User: The target is an acyl carrier protein from Actinomycetes, possibly a single domain of it: MSDVLTRLAQIISEVVGPDFLLDVEITRETTFSDDLGLESIEFVALADKLRAHYDVDLVGFLADMDIDEIMAMSVGRLADHIEMAAARG

The starting nanobody, numbered sequentially along its chain, is: QVQLQESGGGLVQAGGSLRLSCAASGSISGFNSVGWYRQAPGKLRELVAAILKNGGTRYADSVKGRFTISRDNAKNTVYLQMNSLKAEDTAVYYCNAHVDLGWFDADYWGQGTQVTVSS

Folding the sequences together gives this model.
């Protein structure tokens, strides 16, 4: 499990609330739609935190994805994007 | 991103028929709805017909009994069969696909195809 995945899981916990995660383990395969069930306001909060921590434009990332990829998006897929963005500096 | 491409529009006499097609660049089975809107000059865009994810259909009152929406998921295509066409059906017809995941909500639109019904 990468350092980015671990930090991303912590950020998600802050957004959804730690009580939610008592029943849910965040892994690379955890999906935003089916497993986390994020709503738009929680997603905006996540995007804000990712911009603050990693200087990542989550909205721009989604704009380049095919709709099938967005429907199936996982925490791991987002973690990979963050790692690639950090590598570019 | 999904791209929608309409075809089948044209000029037809009142009482005639047309079949519109909307080819999608990807799978349409996952969308919350797919369907057709139309816009006549000087009017707002209005819903004509839609297929919901569960297979249910909806029609504008003005087209019920005359228009039939269908889809072919294997071909990623939505169809609008328009029978008994009237002058008031003259409009640009737009294909629409709507997705709502809770955290992500979007509408995708085609470029439109002109339908002109002459008397």
């Amino acid at each position: 499990m990468s350092d980015v995945l671990t930090r991303l899981a912590q950020i998600i916990s802050e957004v959804v609330g730690p009580d939610f995660l008592l029943d849910v383990e965040i892994t690379r395969e955890t999906t935003f739609s089916d497993d986390l069930g994020l709503e738009s306001i929680e997603f905006v909060a996540l995007a804000d935190k990712l911009r603050a921590h990693y200087d990542v434009d989550l909205v721009g990332f989604l704009a380049d994805m095919d709709i099938d990829e967005i429907m199936a998006m996982s925490v791991g897929r987002l973690a990979d994007h963050i790692e690639m963005a950090a590598a570019r500096g | 991103q999904v791209q929608l491409q309409e075809s089948g529009g044209g000029l037809v006499q009142a009482g005639g028929s047309l079949r519109l097609s909307c080819a999608a660049s990807g799978s349409i089975s996952g969308f919350n709805s797919v369907g057709w809107y139309r816009q006549a000059p000087g009017k707002l865009r209005e819903l004509v017909a839609a297929i919901l994810k569960n297979g249910g259909t909806r029609y504008a009152d003005s087209v019920k009994g005359r228009f039939t929406i269908s889809r072919d998921n294997a071909k990623n295509t939505v169809y609008l069969q328009m029978n008994s066409l009237k002058a008031e059906d003259t409009a640009v017809y737009y294909c629409n696909a709507h997705v709502d995941l809770g955290w992500f909500d979007a509408d995708y639109w085609g470029q439109g195809t002109q339908v002109t019904v002459s008397s």

Advisor: All structures and binding effects here are computed and would need experimental confirmation.

User: What does F104T do to the nanobody?

Advisor: The mutant is predicted to bind worse than its parent, the starting design. A large aromatic side chain in CDR3 becomes small and polar. Neither version has a reliable position on the target, so no particular contact can be blamed, and Phe104 stays.

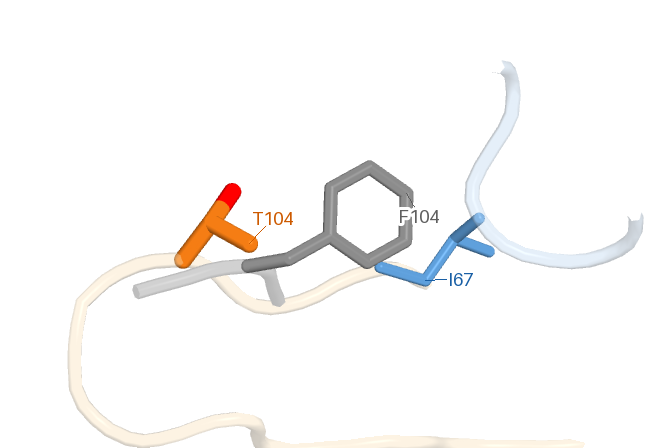
F104T near target Ile67, with the old binder laid onto the new pose, the old side chain gray, the new one orange and target residues blue. Dashes in these pictures mark polar contacts in a single prediction; the text counts only contacts that most of the models share.

User: How about G102R, W103Y and Y108E together?

Advisor: This mutant ranks lower. It brings two charges into CDR3 and shrinks the ring at 103. The binding arrangement remains uncertain and the three effects cannot be separated, so the parent is unchanged.

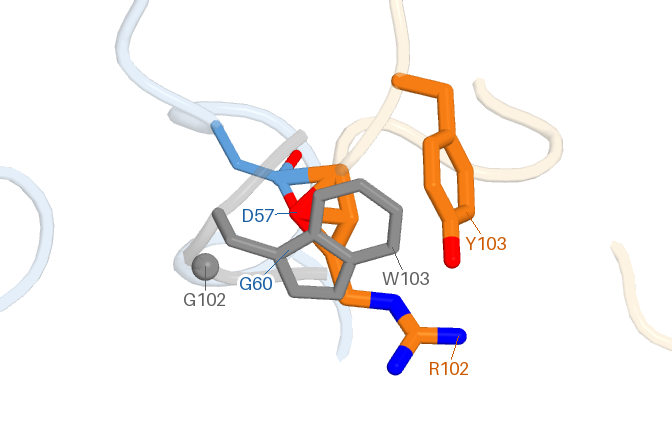
W103Y and G102R with target Asp57 and Gly60, the old binder superimposed on the new pose.

User: What happens with G30A and G102F?

Advisor: The pair comes out behind in the prediction and is dropped. Both changes replace a flexible glycine, adding a methyl group in CDR1 and a bulky ring in CDR3. Without a dependable model of the complex, either could be responsible.

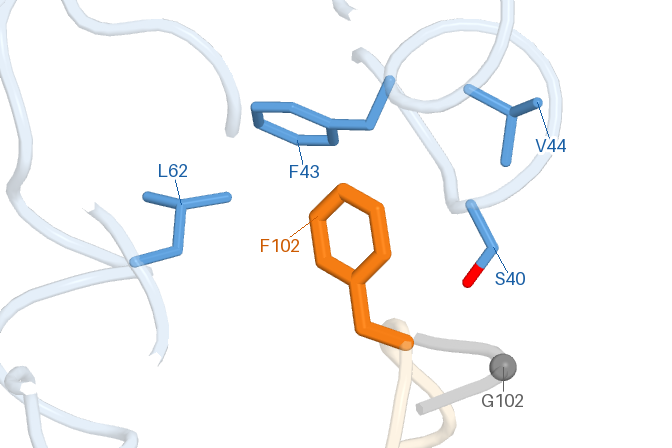
G102F beside target Ser40, Phe43, Val44 and Leu62, with the old binder overlaid on the new pose.

User: And G30W with F31L?

Advisor: That is a predicted loss. CDR1 gains a very large ring at 30 while its neighbor trades an aromatic side chain for a branched one. Where the loop meets the target is unresolved in both designs, and the original residues stay.

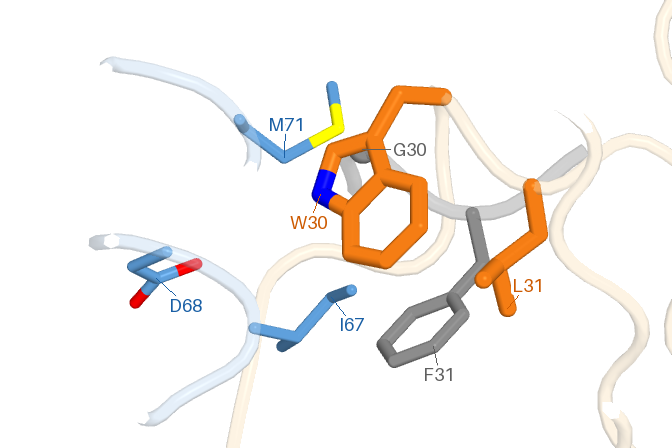
G30W and F31L with target Ile67, Asp68 and Met71.

User: What is the effect of S27Y plus V99I?

Advisor: The predicted effect is negative, so neither is kept. Ser27 in CDR1 becomes a much larger tyrosine, and Val99 in CDR3 grows by one carbon. There are no trustworthy contacts to explain the result.

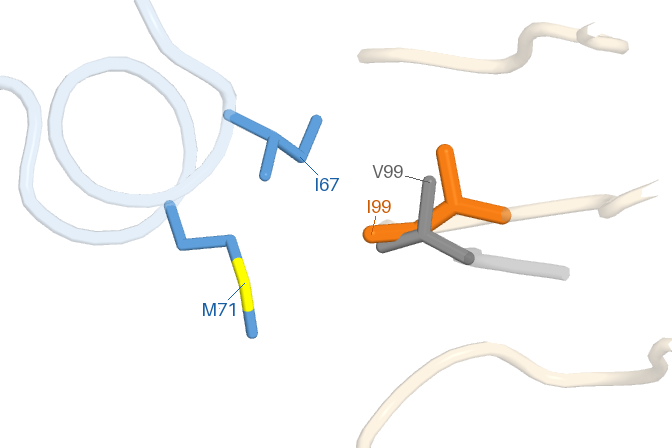
V99I alongside target Ile67 and Met71.

User: How do W103H and F104I fare?

Advisor: They rank below the parent. The adjacent aromatic residues in CDR3 both get smaller, and histidine is more polar than tryptophan. The loss of nonpolar surface may matter, but neither complex is defined well enough to show it.

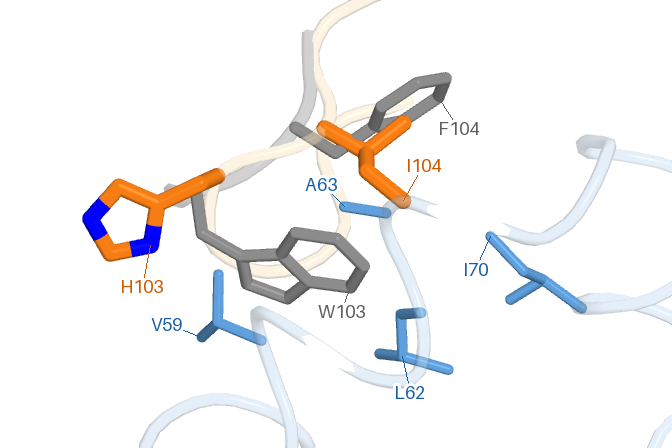
W103H and F104I with target Val59, Leu62, Ala63 and Ile70, the old binder placed on the new pose.

User: What about G102R with Y108R?

Advisor: This mutant is predicted to bind worse and is set aside. The target is acidic overall, so two more arginines in CDR3 might seem complementary. Net charge does not specify a binding site, however, and the nanobody still finds no clear one.

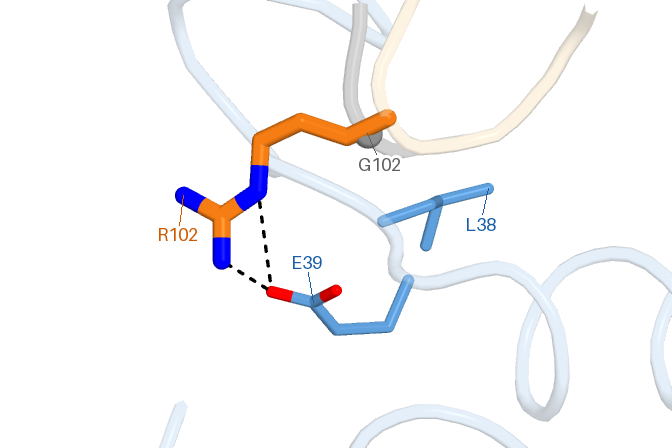
G102R next to target Leu38 and Glu39.

User: Suppose the changes are S27N and F104N?

Advisor: The prediction puts them behind the parent. Asparagine offers hydrogen bonding in both CDR1 and CDR3, at the cost of the ring at 104. No reliable partner emerges for either residue, and the starting design carries on.

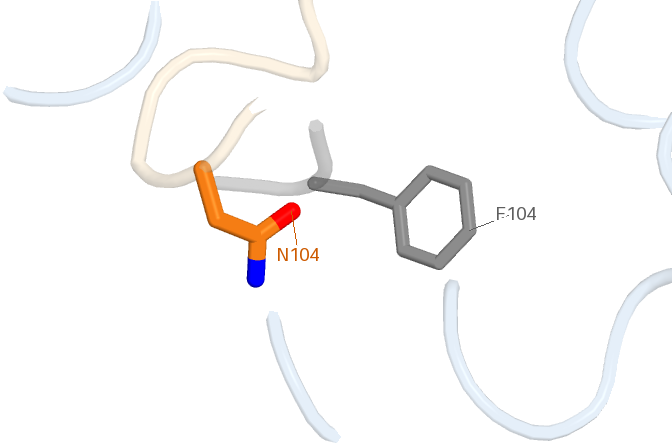
F104N, with the old binder laid over the new pose and no target residue near enough to draw.

User: What does L101G do alone?

Advisor: It gives a predicted loss, so Leu101 stays. Glycine removes a hydrophobic side chain and loosens CDR3 right beside Gly102. Either effect could hurt, though the uncertain structures cannot tell them apart.

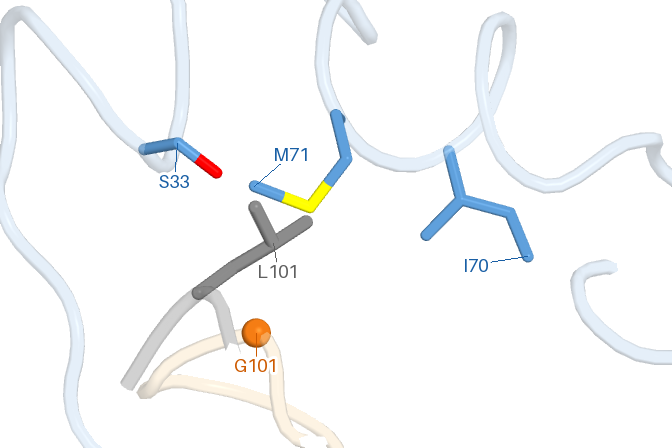
L101G with target Ser33, Ile70 and Met71.

User: How does the combination of V99Y, G102I and F104I compare?

Advisor: It ranks lower and is discarded. CDR3 gains bulk at 99 and 102 and loses its ring at 104. The loop remains rich in hydrophobic side chains, but that alone does not give it a defined place on the target.

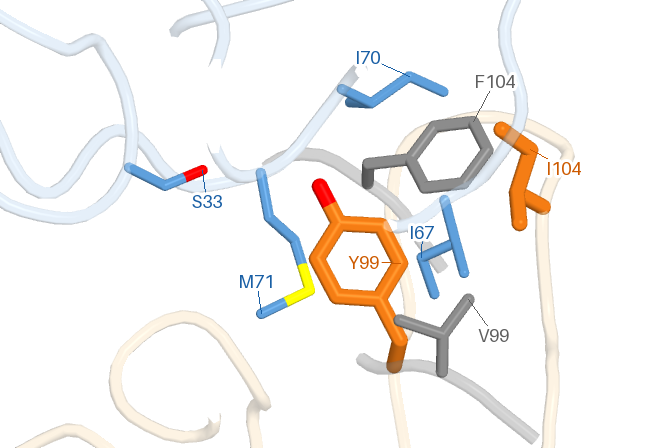
V99Y and F104I among target Ser33, Ile67, Ile70 and Met71.

User: And W103L by itself?

Advisor: The predicted effect is negative, and Trp103 remains. Leucine keeps this CDR3 position nonpolar but lacks the broad indole ring and its hydrogen bond donor. That suggests hydrophobicity is not enough here, although no dependable contacts confirm it.

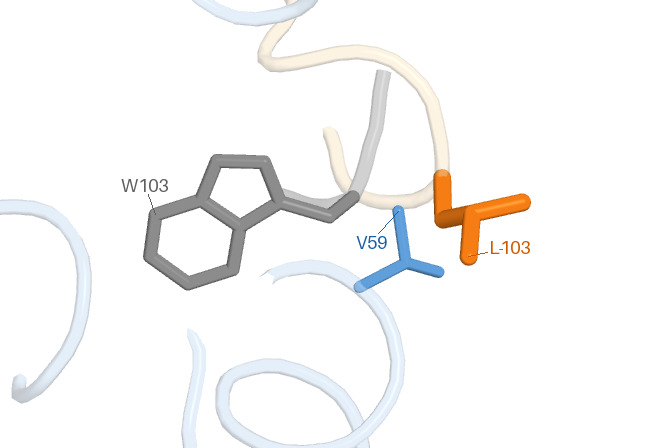
W103L near target Val59, with the old binder superimposed on the new pose.

User: What comes of F104E and Y108F?

Advisor: The mutant comes out behind in the prediction. Within CDR3, one ring becomes an acid and another loses its hydroxyl. Extra negative charge may suit an acidic target poorly, but the placement is too uncertain to say. The parent is still the starting design.

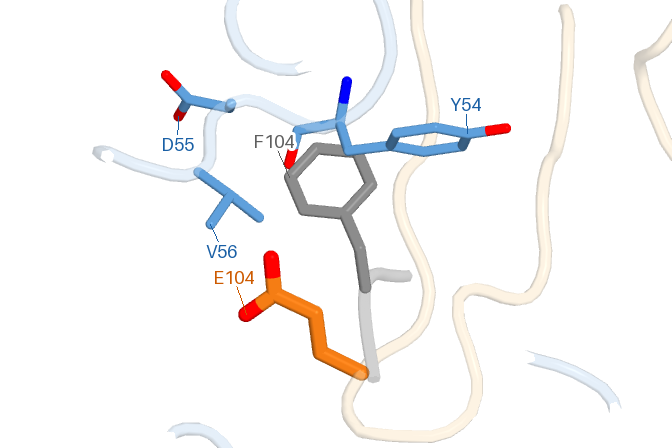
F104E with target Tyr54, Asp55 and Val56, the old binder overlaid on the new pose.

User: What about H98R and D107T?

Advisor: This mutant is predicted to bind better and becomes the parent. Neither Arg98 nor Thr107 touches the target consistently, so contacts do not explain the gain. Together they make CDR3 more positive and might alter how the loop is held, but neither can be credited alone.

The complex now has a defined arrangement, with CDR3 reaching the target's loop around Leu38 and nearby helices, and CDR1 lying against target Ile67.

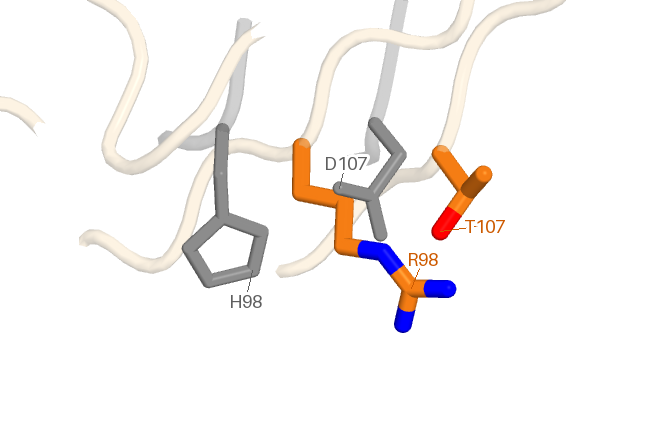
H98R and D107T, with no target residue close enough to be shown.

User: What does G102V do in this parent?

Advisor: It causes a large predicted loss, so glycine stays. In the parent, the backbone of Gly102 in CDR3 hydrogen bonds with target Ser40, including a link between the two main chains. With valine, the nanobody no longer has a reliable placement. A side chain probably crowds this close approach or restricts the loop's shape, which also fits the lower ranking of the mutants carrying arginine, phenylalanine or isoleucine here.

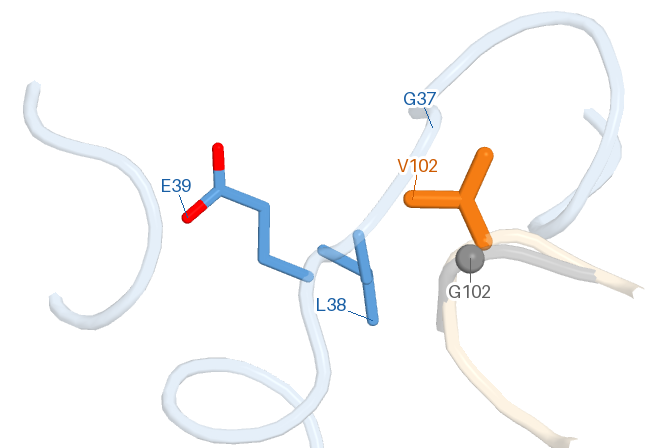
G102V beside target Gly37, Leu38 and Glu39.

User: How do G26M and W103K turn out?

Advisor: They rank far lower and are not kept. In the parent, Gly26 in CDR1 only grazes target Ile67 and Asp68. Trp103, by contrast, nestles among target Phe32, Leu38, Phe43, Leu62, Ile70 and Met73, hydrogen bonds to Ser33, and pairs its backbone with that of Leu38.

The mutant has no well-defined binding position. Putting a charged lysine into such an oily pocket is the likelier cause, consistent with the loss for W103L, though Met26 may contribute.

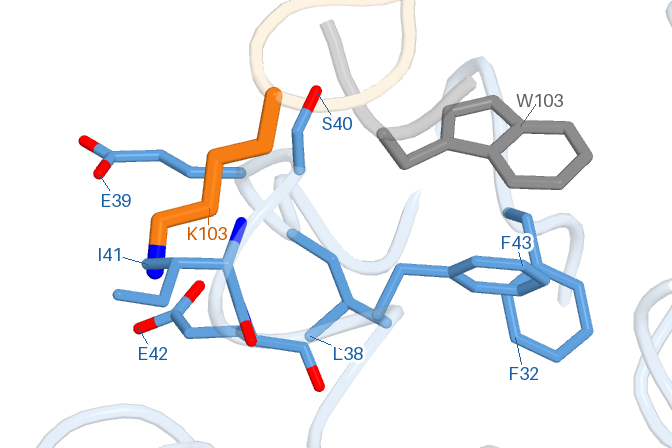
W103K laid onto the earlier design's pose, with target Phe32, Leu38, Glu39, Ser40, Ile41, Glu42 and Phe43.

User: And F31I?

Advisor: The mutant is predicted to bind much worse, so Phe31 is retained. That CDR1 ring rests against target Ile67, and with isoleucine the whole arrangement becomes uncertain. Both side chains are hydrophobic, so shape seems to matter: a flat ring may cover Ile67 or support the loop better than a branched chain. The earlier loss with Leu31 agrees, although it came with another change.

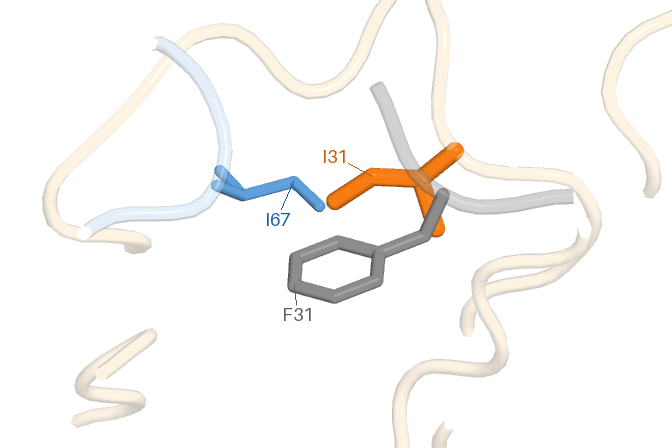
F31I next to target Ile67.

User: What does G30A do on its own?

Advisor: It is a predicted gain, and Ala30 joins the parent. Gly30 in CDR1 only brushes target Ile67 and Met71, whereas alanine sits firmly against Ile67. The methyl group plausibly fills a small nonpolar gap and may steady the loop. Its earlier loss came alongside G102F and in a different parent, so a losing pair can conceal a useful change.

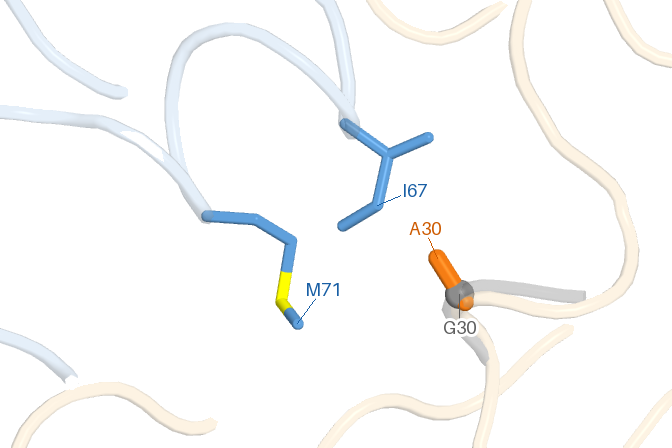
G30A with target Ile67 and Met71.

User: What happens with F31Y, F104L and D105S?

Advisor: The trio comes out ahead in the prediction, and all three are carried forward. In CDR1, Tyr31 preserves the aromatic contact with target Ile67. In CDR3, Phe104 lay against target Leu62 and Ile70, while Leu104 keeps only Leu62. Ser105 has no lasting contact, so the hydrogen bond from Asp105 to target Ser40 disappears, as does one from the Gly102 backbone to Ser40.

These thinner contacts do not account for the gain. Removing an acid near an acidic target might help, but no mutant isolates any of the three changes.

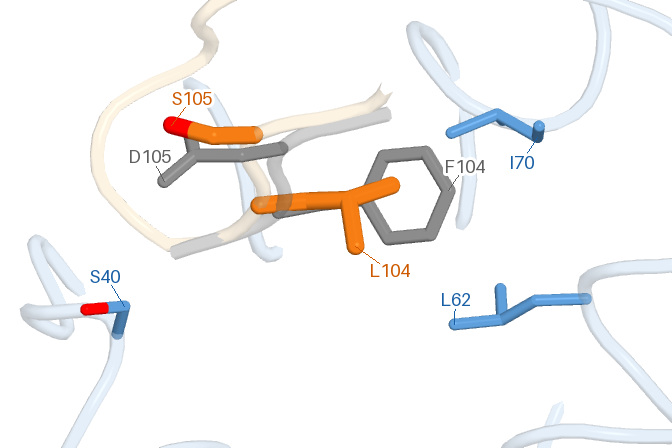
F104L and D105S with target Ser40, Leu62 and Ile70.

User: How about S33T, N54D and G56R?

Advisor: The predicted effect is strongly negative, and the parent stands. The nanobody's Ser33 in CDR1 and its Asn54 and Gly56 in CDR2 make no persistent contact with the target, yet the mutant loses its defined placement. Direct contacts offer no explanation, though the changes may disturb the loop shapes that support the interface.

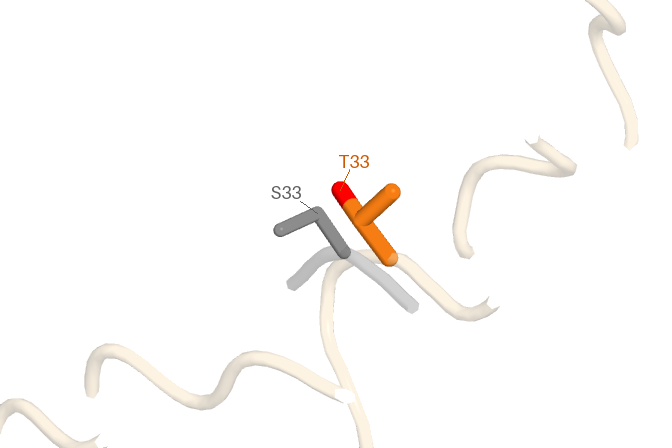
S33T in the nanobody, with no target residue within drawing range.

User: Which design is best overall?

Advisor: The best carries G30A, F31Y, H98R, F104L, D105S and D107T: QVQLQESGGGLVQAGGSLRLSCAASGSISAYNSVGWYRQAPGKLRELVAAILKNGGTRYADSVKGRFTISRDNAKNTVYLQMNSLKAEDTAVYYCNARVDLGWLSATYWGQGTQVTVSS

It ranks far higher than the start, and its predicted interface is moderately confident.

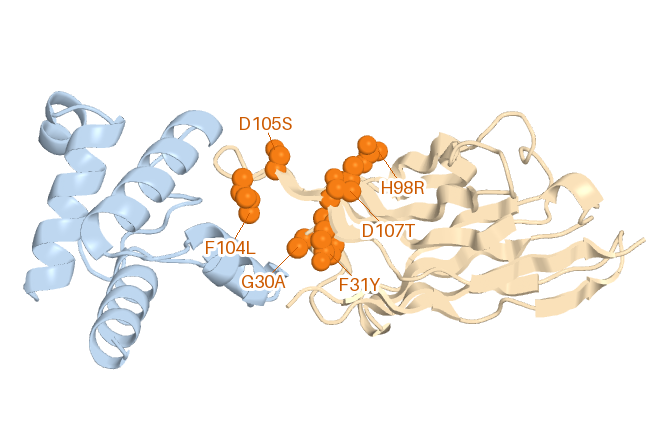
The whole final complex, with the target pale blue, the binder pale orange and side chains that differ from the start as orange spheres.

User: What does this target want from a binder?

Advisor: The predictions favor a large aromatic anchor held close by a small neighbor. Binder Trp103 fills the pocket of target Phe32, Leu38, Phe43, Leu62, Ile70 and Met73, with hydrogen bonds to Ser33 and the Leu38 backbone. Binder Gly102 meets the backbone of target Ser40, and Leu104 covers target Leu62.

They also favor nonpolar cover for the helix bearing target Ile67 and Met71. The binder's Val2, Ala30, Tyr31 and Val99 surround Ile67, while Ala30 and Leu101 contact Met71. A small side chain appears to suit position 30, and an aromatic ring position 31.

Polar contacts line the edge. Binder Ser25 and Ser27 hydrogen bond to target Asp66 and Asp68 respectively, and the Gln1 backbone bonds with that of target Asp64 and Met65, though none of these is tested alone. The binder's Arg98 and Thr107 are favored as a pair, despite making no steady contact.

The predictions argue against a side chain at 102, a smaller or charged residue at 103, a branched aliphatic one at 31, and stripping the side chain from 101. Mutants with a polar residue at 104 also rank lower. Even positions away from the interface, such as the binder's 33, 54 and 56, call for caution, since changing them together brings a large predicted loss.